# Tuning an antibody Fv against a Rap1a/Tai family immunity protein

The target was a Rap1a/Tai family immunity protein from Rhodocyclales, possibly a single domain of it.

Target sequence: MNLNGVDFLAAWTHTEPAIRERAQLYLLGVMDASEGRAWCSYSRAKSITLHELVFASLRKTSPARLQQRASLLIESALRSSLPCKVKT

Starting antibody Fv: VH: EVQLVESGGGVVQPGGSLRLSCAASGFTFDFSLESWIRQAPGKGLEWVSGIIVDYDFTYYRDSVKGRFTISRDNSRKTLYLQMNSLRAEDTAVYYCARRQLSGFVSPQEVYWGQGTTVTVSS VL: DIVMTQTPLSLPVTPGEPASISCRSNQDLLDEDGGDYLEWYLQKPGQSPRLLIYKASNRASGVPDRFSGSGAGTDFTLRISRVEAEDVGVYYCMQDVQTPATFGQGTKVDIK

Predicted complex (target, then binder):
Amino acid sequence: MNLNGVDFLAAWTHTEPAIRERAQLYLLGVMDASEGRAWCSYSRAKSITLHELVFASLRKTSPARLQQRASLLIESALRSSLPCKVKT
Amino acid sequence: EVQLVESGGGVVQPGGSLRLSCAASGFTFDFSLESWIRQAPGKGLEWVSGIIVDYDFTYYRDSVKGRFTISRDNSRKTLYLQMNSLRAEDTAVYYCARRQLSGFVSPQEVYWGQGTTVTVSS
Amino acid sequence: DIVMTQTPLSLPVTPGEPASISCRSNQDLLDEDGGDYLEWYLQKPGQSPRLLIYKASNRASGVPDRFSGSGAGTDFTLRISRVEAEDVGVYYCMQDVQTPATFGQGTKVDIK
């Protein structure tokens, strides 16, 4: 594990634009890798809405949980708002 | 010895202000969550505010947002709670608490101060 | 906010006998890795609270093994296998899965 939630959130809110861009690319990478698996789908929300959902979720996440891997926290946030349908 | 010592409590009229302090000593690791938890007379515990040491992430319960400001002076290892626009319902013993954060490992210990009393009455 | 409900609110006990306290949340406390962010605290008379259990079932440092936590999701239990006189006080459960952290109402444990 290389990036926890608190470090990711710090990068995403950093004053330096280049650091914020790295966090945004990390977020995009996690979204692309998990779409259709952990959450569904790009067709249900605009990109800005997805970023806002993840940000709001992380700011509400307890500090104890923010120690977890950022990718897992991002997936959890998206799953909570945009769950995949259960197959029958 | 690990210690948290609160101070700054007192009696104040509604609408008034107080600043609480929590001095930390004996800790060898600074990556931590520091929080204010309060307990009204005869009531249960209520989390009020928290700050992650070394990051600028602050947290508030809704009923105190805009009125209370948590901050920390890292060089003095002292946590503060600036309380403005105080109301009768803010009357409580205020505890500071410290939990060590350590990556993916859950905190094993939480330390509490002995509390400082805030009374808001006309 | 996540609501934590404790039962019973008052628990008279006889030393040497077991005791248990229930805590229920209105939302799942499970984290991404399968652990539950539920803690138990004891506030002895005239003292500050003390952590007993973290992550639902792990004893904090220095906590006697007569205390145990169990449960998952939304339903949790604190058990004291043999109550001692020093165990009197108010027990609180707390969720730490999201802010604000929230406590149950407390269970006052006292000697009969």

Residues are numbered sequentially along each chain, not by an antibody scheme. Every structure and binding outcome here was computed from a model of the interface, and none was measured.

The site had two main parts. On one target helix, Val6, Leu9 and Ala10 formed a nonpolar patch beside Asp7, covered by heavy-chain loops. A second stretch, from Arg59 to Gln68, met both antibody chains and was largely polar, with Pro63 and Ala64 at its middle.

Each mutant was built on the template, meaning the best design up to that point.

## 1. Methionine in place of heavy-chain Ile52

Heavy-chain Ile52, in CDR-H2, rested against the target's Pro63. Methionine in its place was flagged for a large predicted loss of affinity, and the starting design remained the template.

The mutant could not be placed reliably on the target, so its contacts were unknown. Both side chains are nonpolar, which suggested that shape mattered: a long, flexible methionine may fit poorly where a compact, branched isoleucine sat.

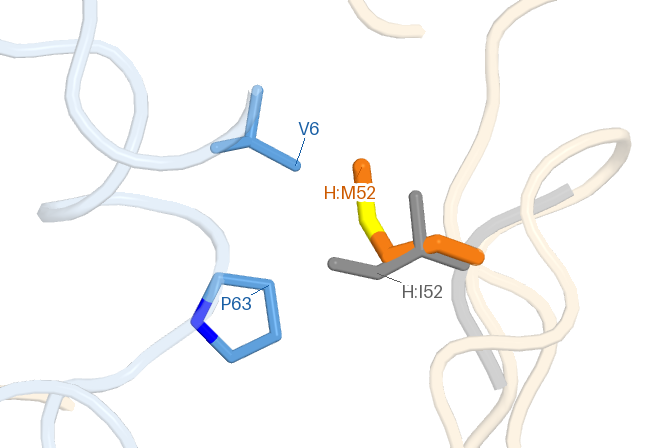
Methionine in place of heavy-chain Ile52, overlaid on the template's pose, with the old side chain gray, the new one orange, and target Val6 and Pro63 blue. These views use one predicted model apiece and draw its polar contacts as dashes; the text goes by what most predictions agree on, which may be fewer bonds.

## 2. Phenylalanine in place of heavy-chain Leu33

Heavy-chain Leu33 reached the same target Pro63 from CDR-H1. When introduced here, phenylalanine improved predicted binding, and this mutant became the template.

The new ring kept the Pro63 contact, while light-chain Gln98 lost its hydrogen bond to target Lys60. Aromatic faces often stack well against proline, so a better fit to the same partner probably outweighed that loss.

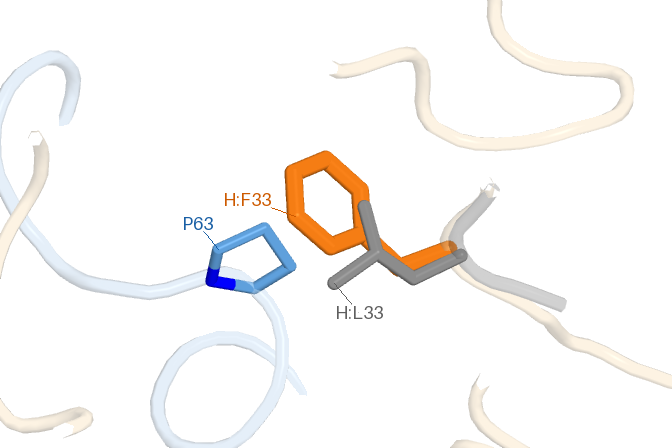
Phenylalanine in place of heavy-chain Leu33, beside target Pro63.

## 3. Glutamate in place of heavy-chain Phe57

Heavy-chain Phe57, in CDR-H2, covered the target's Val6, Leu9 and Ala10. In the computational screen, glutamate here was predicted to weaken binding greatly, and it was discarded.

No trustworthy model of the complex emerged. The likely difficulty was that a carboxylate pressed against this nonpolar patch would give up water without gaining a polar partner.

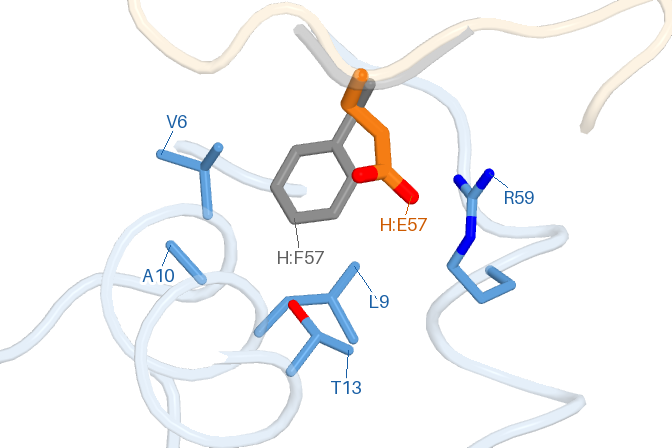
Glutamate in place of heavy-chain Phe57, overlaid on the template's pose near target Val6, Leu9 and Ala10.

## 4. Tryptophan in place of heavy-chain Phe57

This substitution enlarged the ring lying over target Val6, Leu9 and Ala10. Tryptophan left the antibody a weaker predicted binder, so the template was unchanged.

Trp57 touched Leu9 and Ala10, but both it and heavy-chain Ile52 lost contact with Val6. Farther away, light-chain Asp33 met target Leu72, and light-chain Glu32 left target Ser76. The double ring may have been too bulky to settle without disturbing its neighbors.

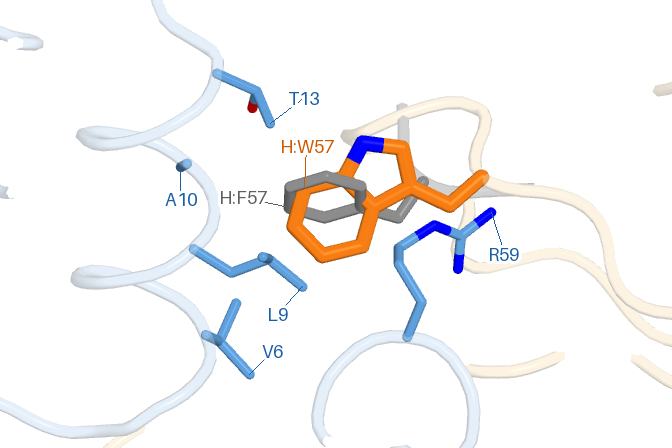
Tryptophan in place of heavy-chain Phe57, with target Val6, Leu9, Ala10, Thr13 and Arg59.

## 5. Isoleucine in place of heavy-chain Phe57, serine in place of light-chain Gly34

Heavy-chain Phe57 still spanned target Val6, Leu9 and Ala10, whereas light-chain Gly34, in CDR-L1, had no consistent partner. Predicted binding by the double mutant surpassed that of the template, and both substitutions were carried forward.

Ile57 touched Leu9 and Ala10 without reaching Val6, and Ser34 lay against target Gln68. Light-chain Asp33 gained contact with target Leu72, while light-chain Glu32 lost target Ser76. Hydrogen bonds also disappeared between heavy-chain Tyr59 and target Arg59, and between the backbone of light-chain Val97 and target Arg65. Serine may have extended the interface while isoleucine kept the patch covered, but neither could be credited alone.

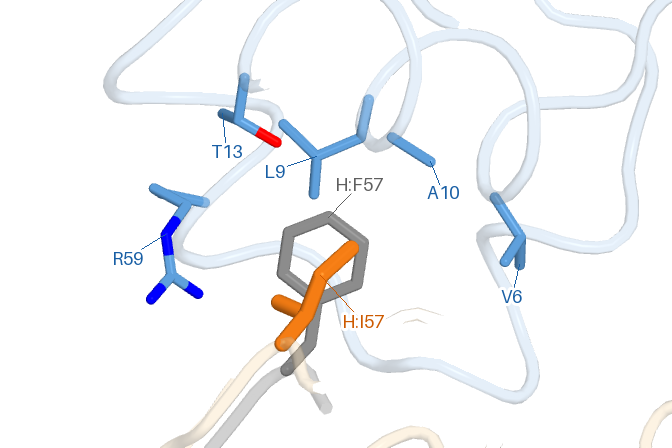
Isoleucine in place of heavy-chain Phe57, near target Val6, Leu9 and Ala10.

## 6. Glycine in place of heavy-chain Tyr59, aspartate in place of light-chain Tyr37

Heavy-chain Tyr59, in CDR-H2, leaned on target Pro63, and light-chain Tyr37, in CDR-L1, lay across target Ala64 and Arg65. The pair was flagged for a steep fall in predicted affinity and was not kept.

The modelled pose was too uncertain to read. Removing both rings probably stripped support from the middle of the site, though either substitution might have done most of the damage.

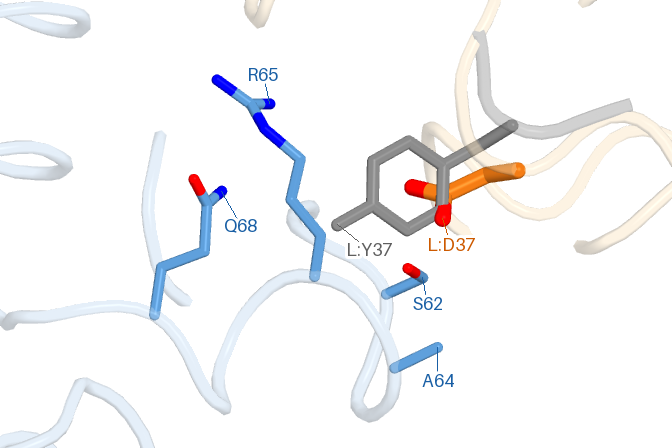
Aspartate in place of light-chain Tyr37, overlaid on the template's pose near target Ser62, Ala64, Arg65 and Gln68.

## 7. Proline in place of heavy-chain Phe33

Heavy-chain Phe33, acquired in mutant 2, sat against target Pro63. Introducing proline severely impaired predicted binding, and phenylalanine stayed.

There was no dependable pose to inspect. Proline lacks the reach of leucine or phenylalanine and restricts the backbone, so it may have both uncovered Pro63 and distorted CDR-H1.

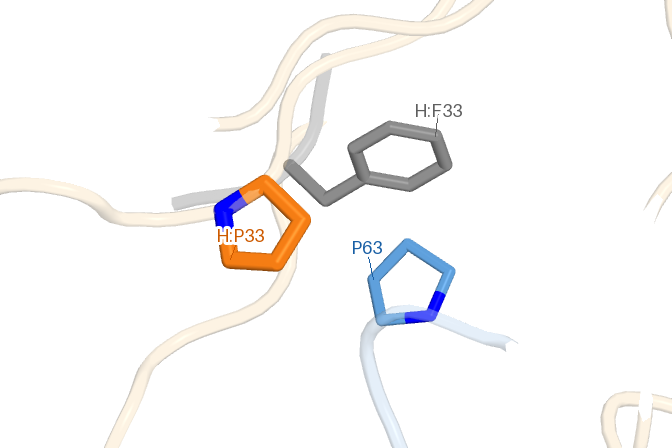
Proline in place of heavy-chain Phe33, with target Pro63.

## 8. Glutamate in place of light-chain Thr99

Light-chain Thr99, in CDR-L3, hydrogen-bonded to the backbone of target Lys60 through both its own backbone and its hydroxyl. Glutamate was predicted to weaken binding, so the template kept threonine.

Glu99 preserved the bond between backbones but lost the one from the side chain. It gained contact with target Ser62 and Pro63, and light-chain Val97 met target Arg65. The extra contact apparently did not repay the cost of trading a well-placed hydroxyl for a charged group that cannot donate a hydrogen bond.

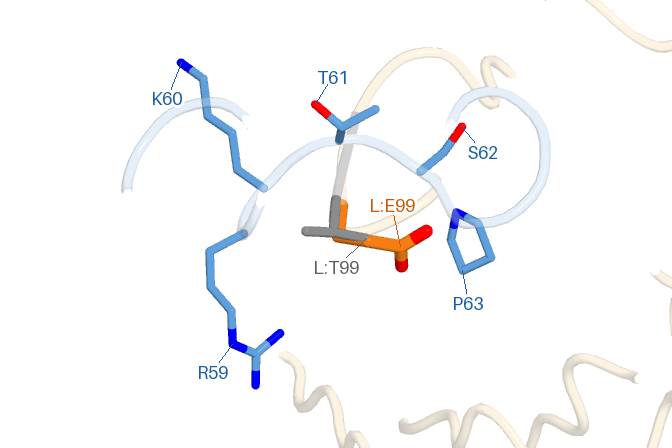
Glutamate in place of light-chain Thr99, beside the target stretch from Arg59 to Pro63.

## 9. Leucine in place of heavy-chain Ile57

Heavy-chain Ile57 touched target Leu9 and Ala10. Its isomer leucine left the antibody about as good a predicted binder as before, and isoleucine was retained.

Leu57 reached the same residues, although heavy-chain Leu101 slipped off target Pro63. This part of the patch seemed indifferent to where a medium-sized nonpolar side chain branched.

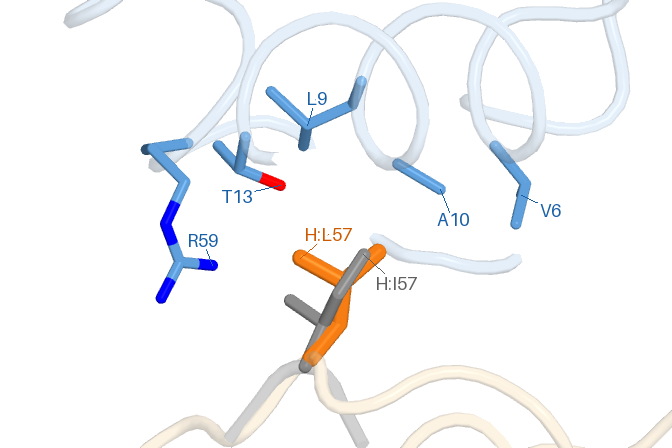
Leucine in place of heavy-chain Ile57, near target Val6, Leu9 and Ala10.

## 10. Histidine in place of heavy-chain Leu101

In the template, heavy-chain Leu101 of CDR-H3 lay against target Pro63 and Gln67. Computed binding by the histidine mutant trailed that of the template, and it was set aside.

His101 stayed against Gln67 and hydrogen-bonded to it, but no longer touched Pro63. Heavy-chain Phe31 also reached Gln67, and light-chain Val97 replaced light-chain Asp31 in packing against target Arg65. A new hydrogen bond must compete with water, and this one may have been worth less than leucine's nonpolar surface.

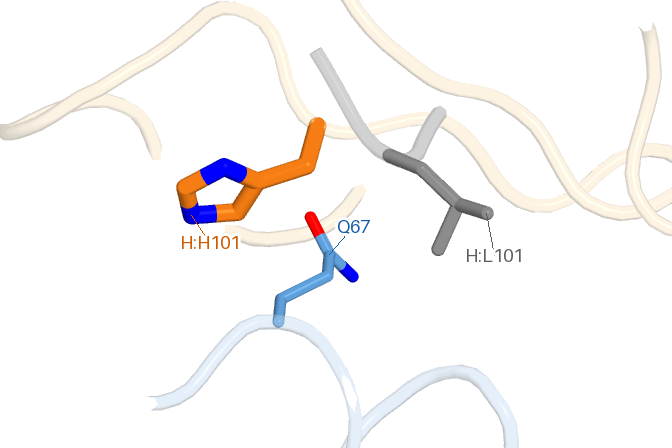
Histidine in place of heavy-chain Leu101 beside target Gln67, with the template overlaid on the mutant's pose.

## 11. Proline in place of heavy-chain Tyr55, glutamate in place of heavy-chain Tyr59

Both tyrosines belonged to CDR-H2. Tyr55 covered target Val6, Asp7 and Ala10 and hydrogen-bonded to Asp7, while Tyr59 touched target Pro63. With both substitutions made, the antibody was expected to bind far worse, and neither was adopted.

Modelling gave no convincing arrangement of the complex. Proline may have bent the loop while removing a ring and its hydroxyl, and glutamate would have brought charge near Pro63. Their separate costs could not be told apart.

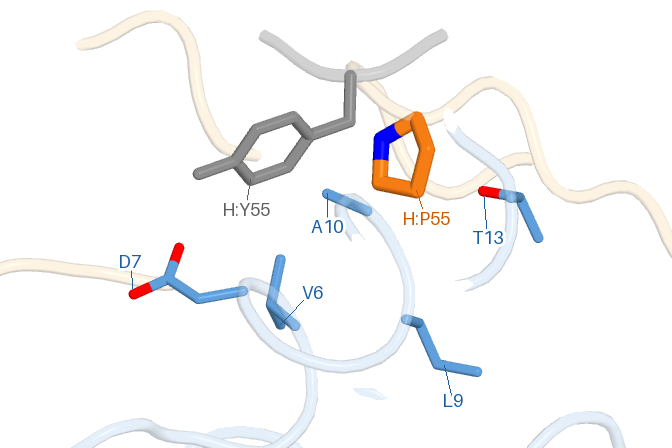
Proline in place of heavy-chain Tyr55, near target Val6, Asp7 and Ala10.

## 12. Isoleucine in place of light-chain Tyr37

Light-chain Tyr37, which spanned target Ala64 and Arg65, was now changed alone. Isoleucine drew a flag for a predicted affinity loss, and tyrosine remained.

Ile37 touched Arg65 but not Ala64, while light-chain Val97 gained contact with Arg65. The shorter, branched side chain probably could not match the reach and flat face of the ring.

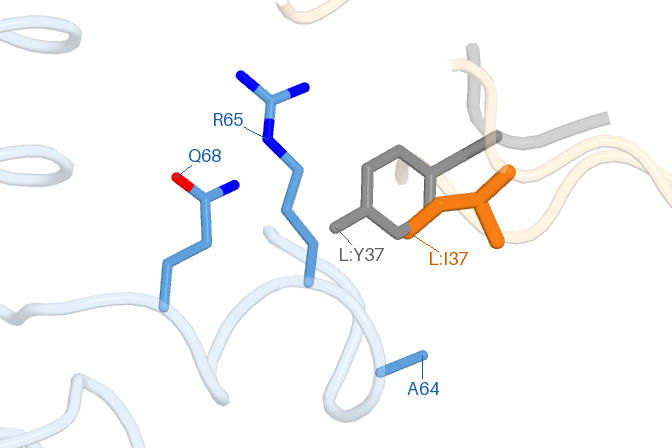
Isoleucine in place of light-chain Tyr37, with target Ala64, Arg65 and Gln68.

## 13. Phenylalanine in place of light-chain Val97

In the template, light-chain Val97 of CDR-L3 held target Ser62 through a hydrogen bond between their backbones. Introducing phenylalanine improved modelled binding, and the mutant became the template.

Phe97 kept that bond, lay against target Arg65, and restored the backbone hydrogen bond to Arg65 lost in mutant 5. Light-chain Asp33 and Ser34 stopped packing against target Leu72 and Gln68, respectively. An aromatic ring suits arginine's long stem and flat charged tip, which plausibly explained the gain.

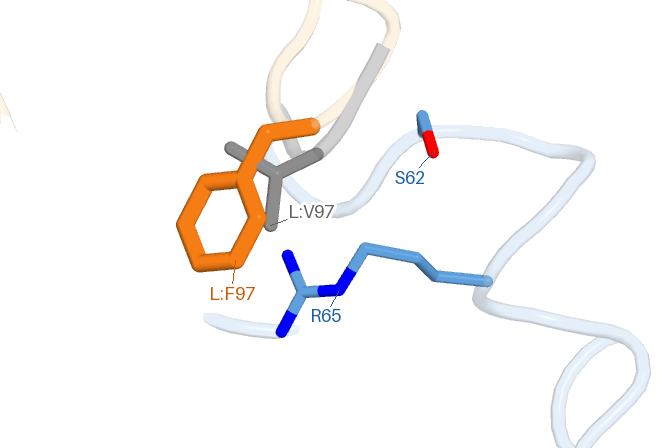
Phenylalanine in place of light-chain Val97, with target Ser62 and Arg65.

## 14. Tyrosine in place of heavy-chain Phe31, phenylalanine in place of heavy-chain Ile57

Heavy-chain Phe31, in CDR-H1, touched target Val6, and heavy-chain Ile57 touched target Leu9 and Ala10. Together, the substitutions were predicted to leave binding about unchanged, so the template stood.

Tyr31 only grazed target Val6 and Gln67, whereas Phe57 again covered Val6, Leu9 and Ala10. Heavy-chain Tyr59 regained its hydrogen bond to target Arg59, and light-chain Asp33 returned to target Leu72. Light-chain Asp31, however, lost its packing against target Arg65 and its hydrogen bond to target Gln68. Gains and losses may have cancelled.

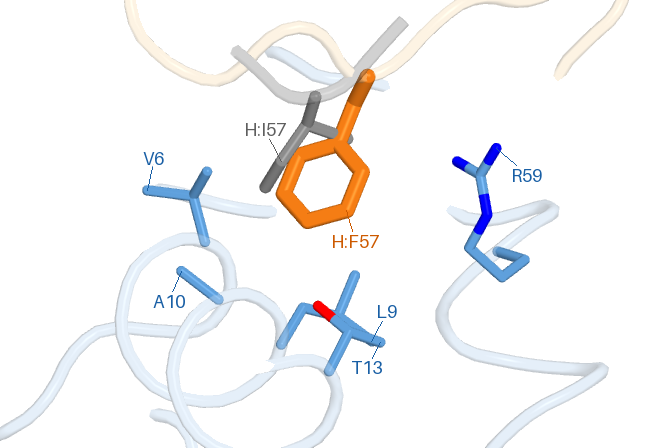
Phenylalanine in place of heavy-chain Ile57, near target Val6, Leu9 and Ala10.

## 15. Tyrosine in place of heavy-chain Phe31, aspartate in place of light-chain Gln98

Heavy-chain Phe31 rested on target Val6, while light-chain Gln98, in CDR-L3, merely brushed target Lys60 and Ser62. Predicted binding by this mutant resembled that of the template, and neither substitution was kept.

Tyr31 traded its Val6 contact for a hydrogen bond to target Asp7. Asp98 lay against Lys60 and formed a salt bridge with target Arg65, and light-chain Phe97 added a backbone hydrogen bond to Ser62. Packing was lost between heavy-chain Phe104 and target Gln68, and between light-chain Asp31 and Arg65. The new polar bonds may only have paid for that packing and for the water they displaced.

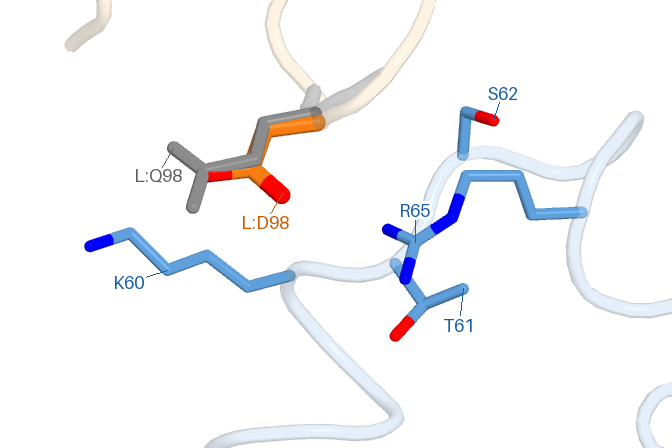
Aspartate in place of light-chain Gln98, with target Lys60, Thr61, Ser62 and Arg65.

## The resulting design

Mutant 13 was the best overall, with far better predicted binding than the starting antibody. It carried phenylalanine in place of heavy-chain Leu33, isoleucine in place of heavy-chain Phe57, serine in place of light-chain Gly34 and phenylalanine in place of light-chain Val97.

Final sequence: VH: EVQLVESGGGVVQPGGSLRLSCAASGFTFDFSFESWIRQAPGKGLEWVSGIIVDYDITYYRDSVKGRFTISRDNSRKTLYLQMNSLRAEDTAVYYCARRQLSGFVSPQEVYWGQGTTVTVSS VL: DIVMTQTPLSLPVTPGEPASISCRSNQDLLDEDSGDYLEWYLQKPGQSPRLLIYKASNRASGVPDRFSGSGAGTDFTLRISRVEAEDVGVYYCMQDFQTPATFGQGTKVDIK

Its interface was modelled with confidence. Light-chain Ser34 now hydrogen-bonded to target Gln68, and light-chain Asp31 and Glu32 formed salt bridges with target Arg65 and Arg79, respectively.

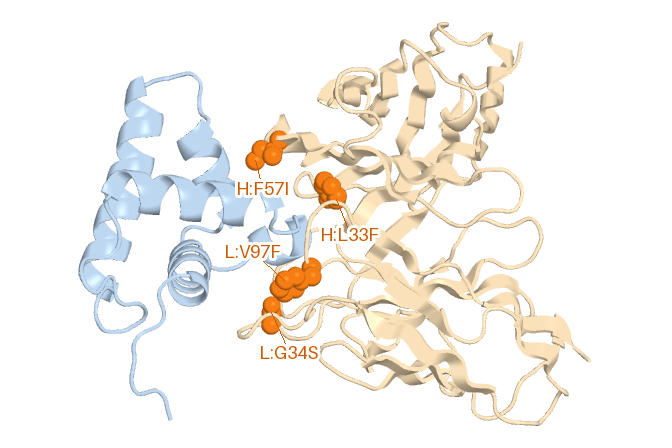
The whole final complex, with the target pale blue, the antibody pale orange, and side chains that differ from the start as orange spheres.

## What this target wants from a binder

Around target Pro63, the predictions favored well-fitted nonpolar and aromatic side chains: phenylalanine at heavy-chain position 33, isoleucine at 52 and, nearby against target Gln67, leucine at 101. Over target Leu9 and Ala10, heavy-chain position 57 suited isoleucine or leucine, and probably phenylalanine, but not glutamate's charge or tryptophan's bulk. Heavy-chain Tyr55 and Tyr59 looked worth keeping, although they were changed only in double mutants.

Along target Ala64 and Arg65, the predictions favored aromatic rings at light-chain positions 37 and 97. They also preferred threonine to glutamate at light-chain position 99, where its hydroxyl bonded to the backbone of target Lys60. Backbone hydrogen bonds from CDR-H2, CDR-H3 and CDR-L3 held target Arg59, Gln67 and Ser62 in both the starting and final models, which argued for preserving those loop shapes.

The predictions disfavored replacing contacting rings with proline, glycine or acidic residues, and showed no advantage in gaining polar bonds at the expense of existing packing.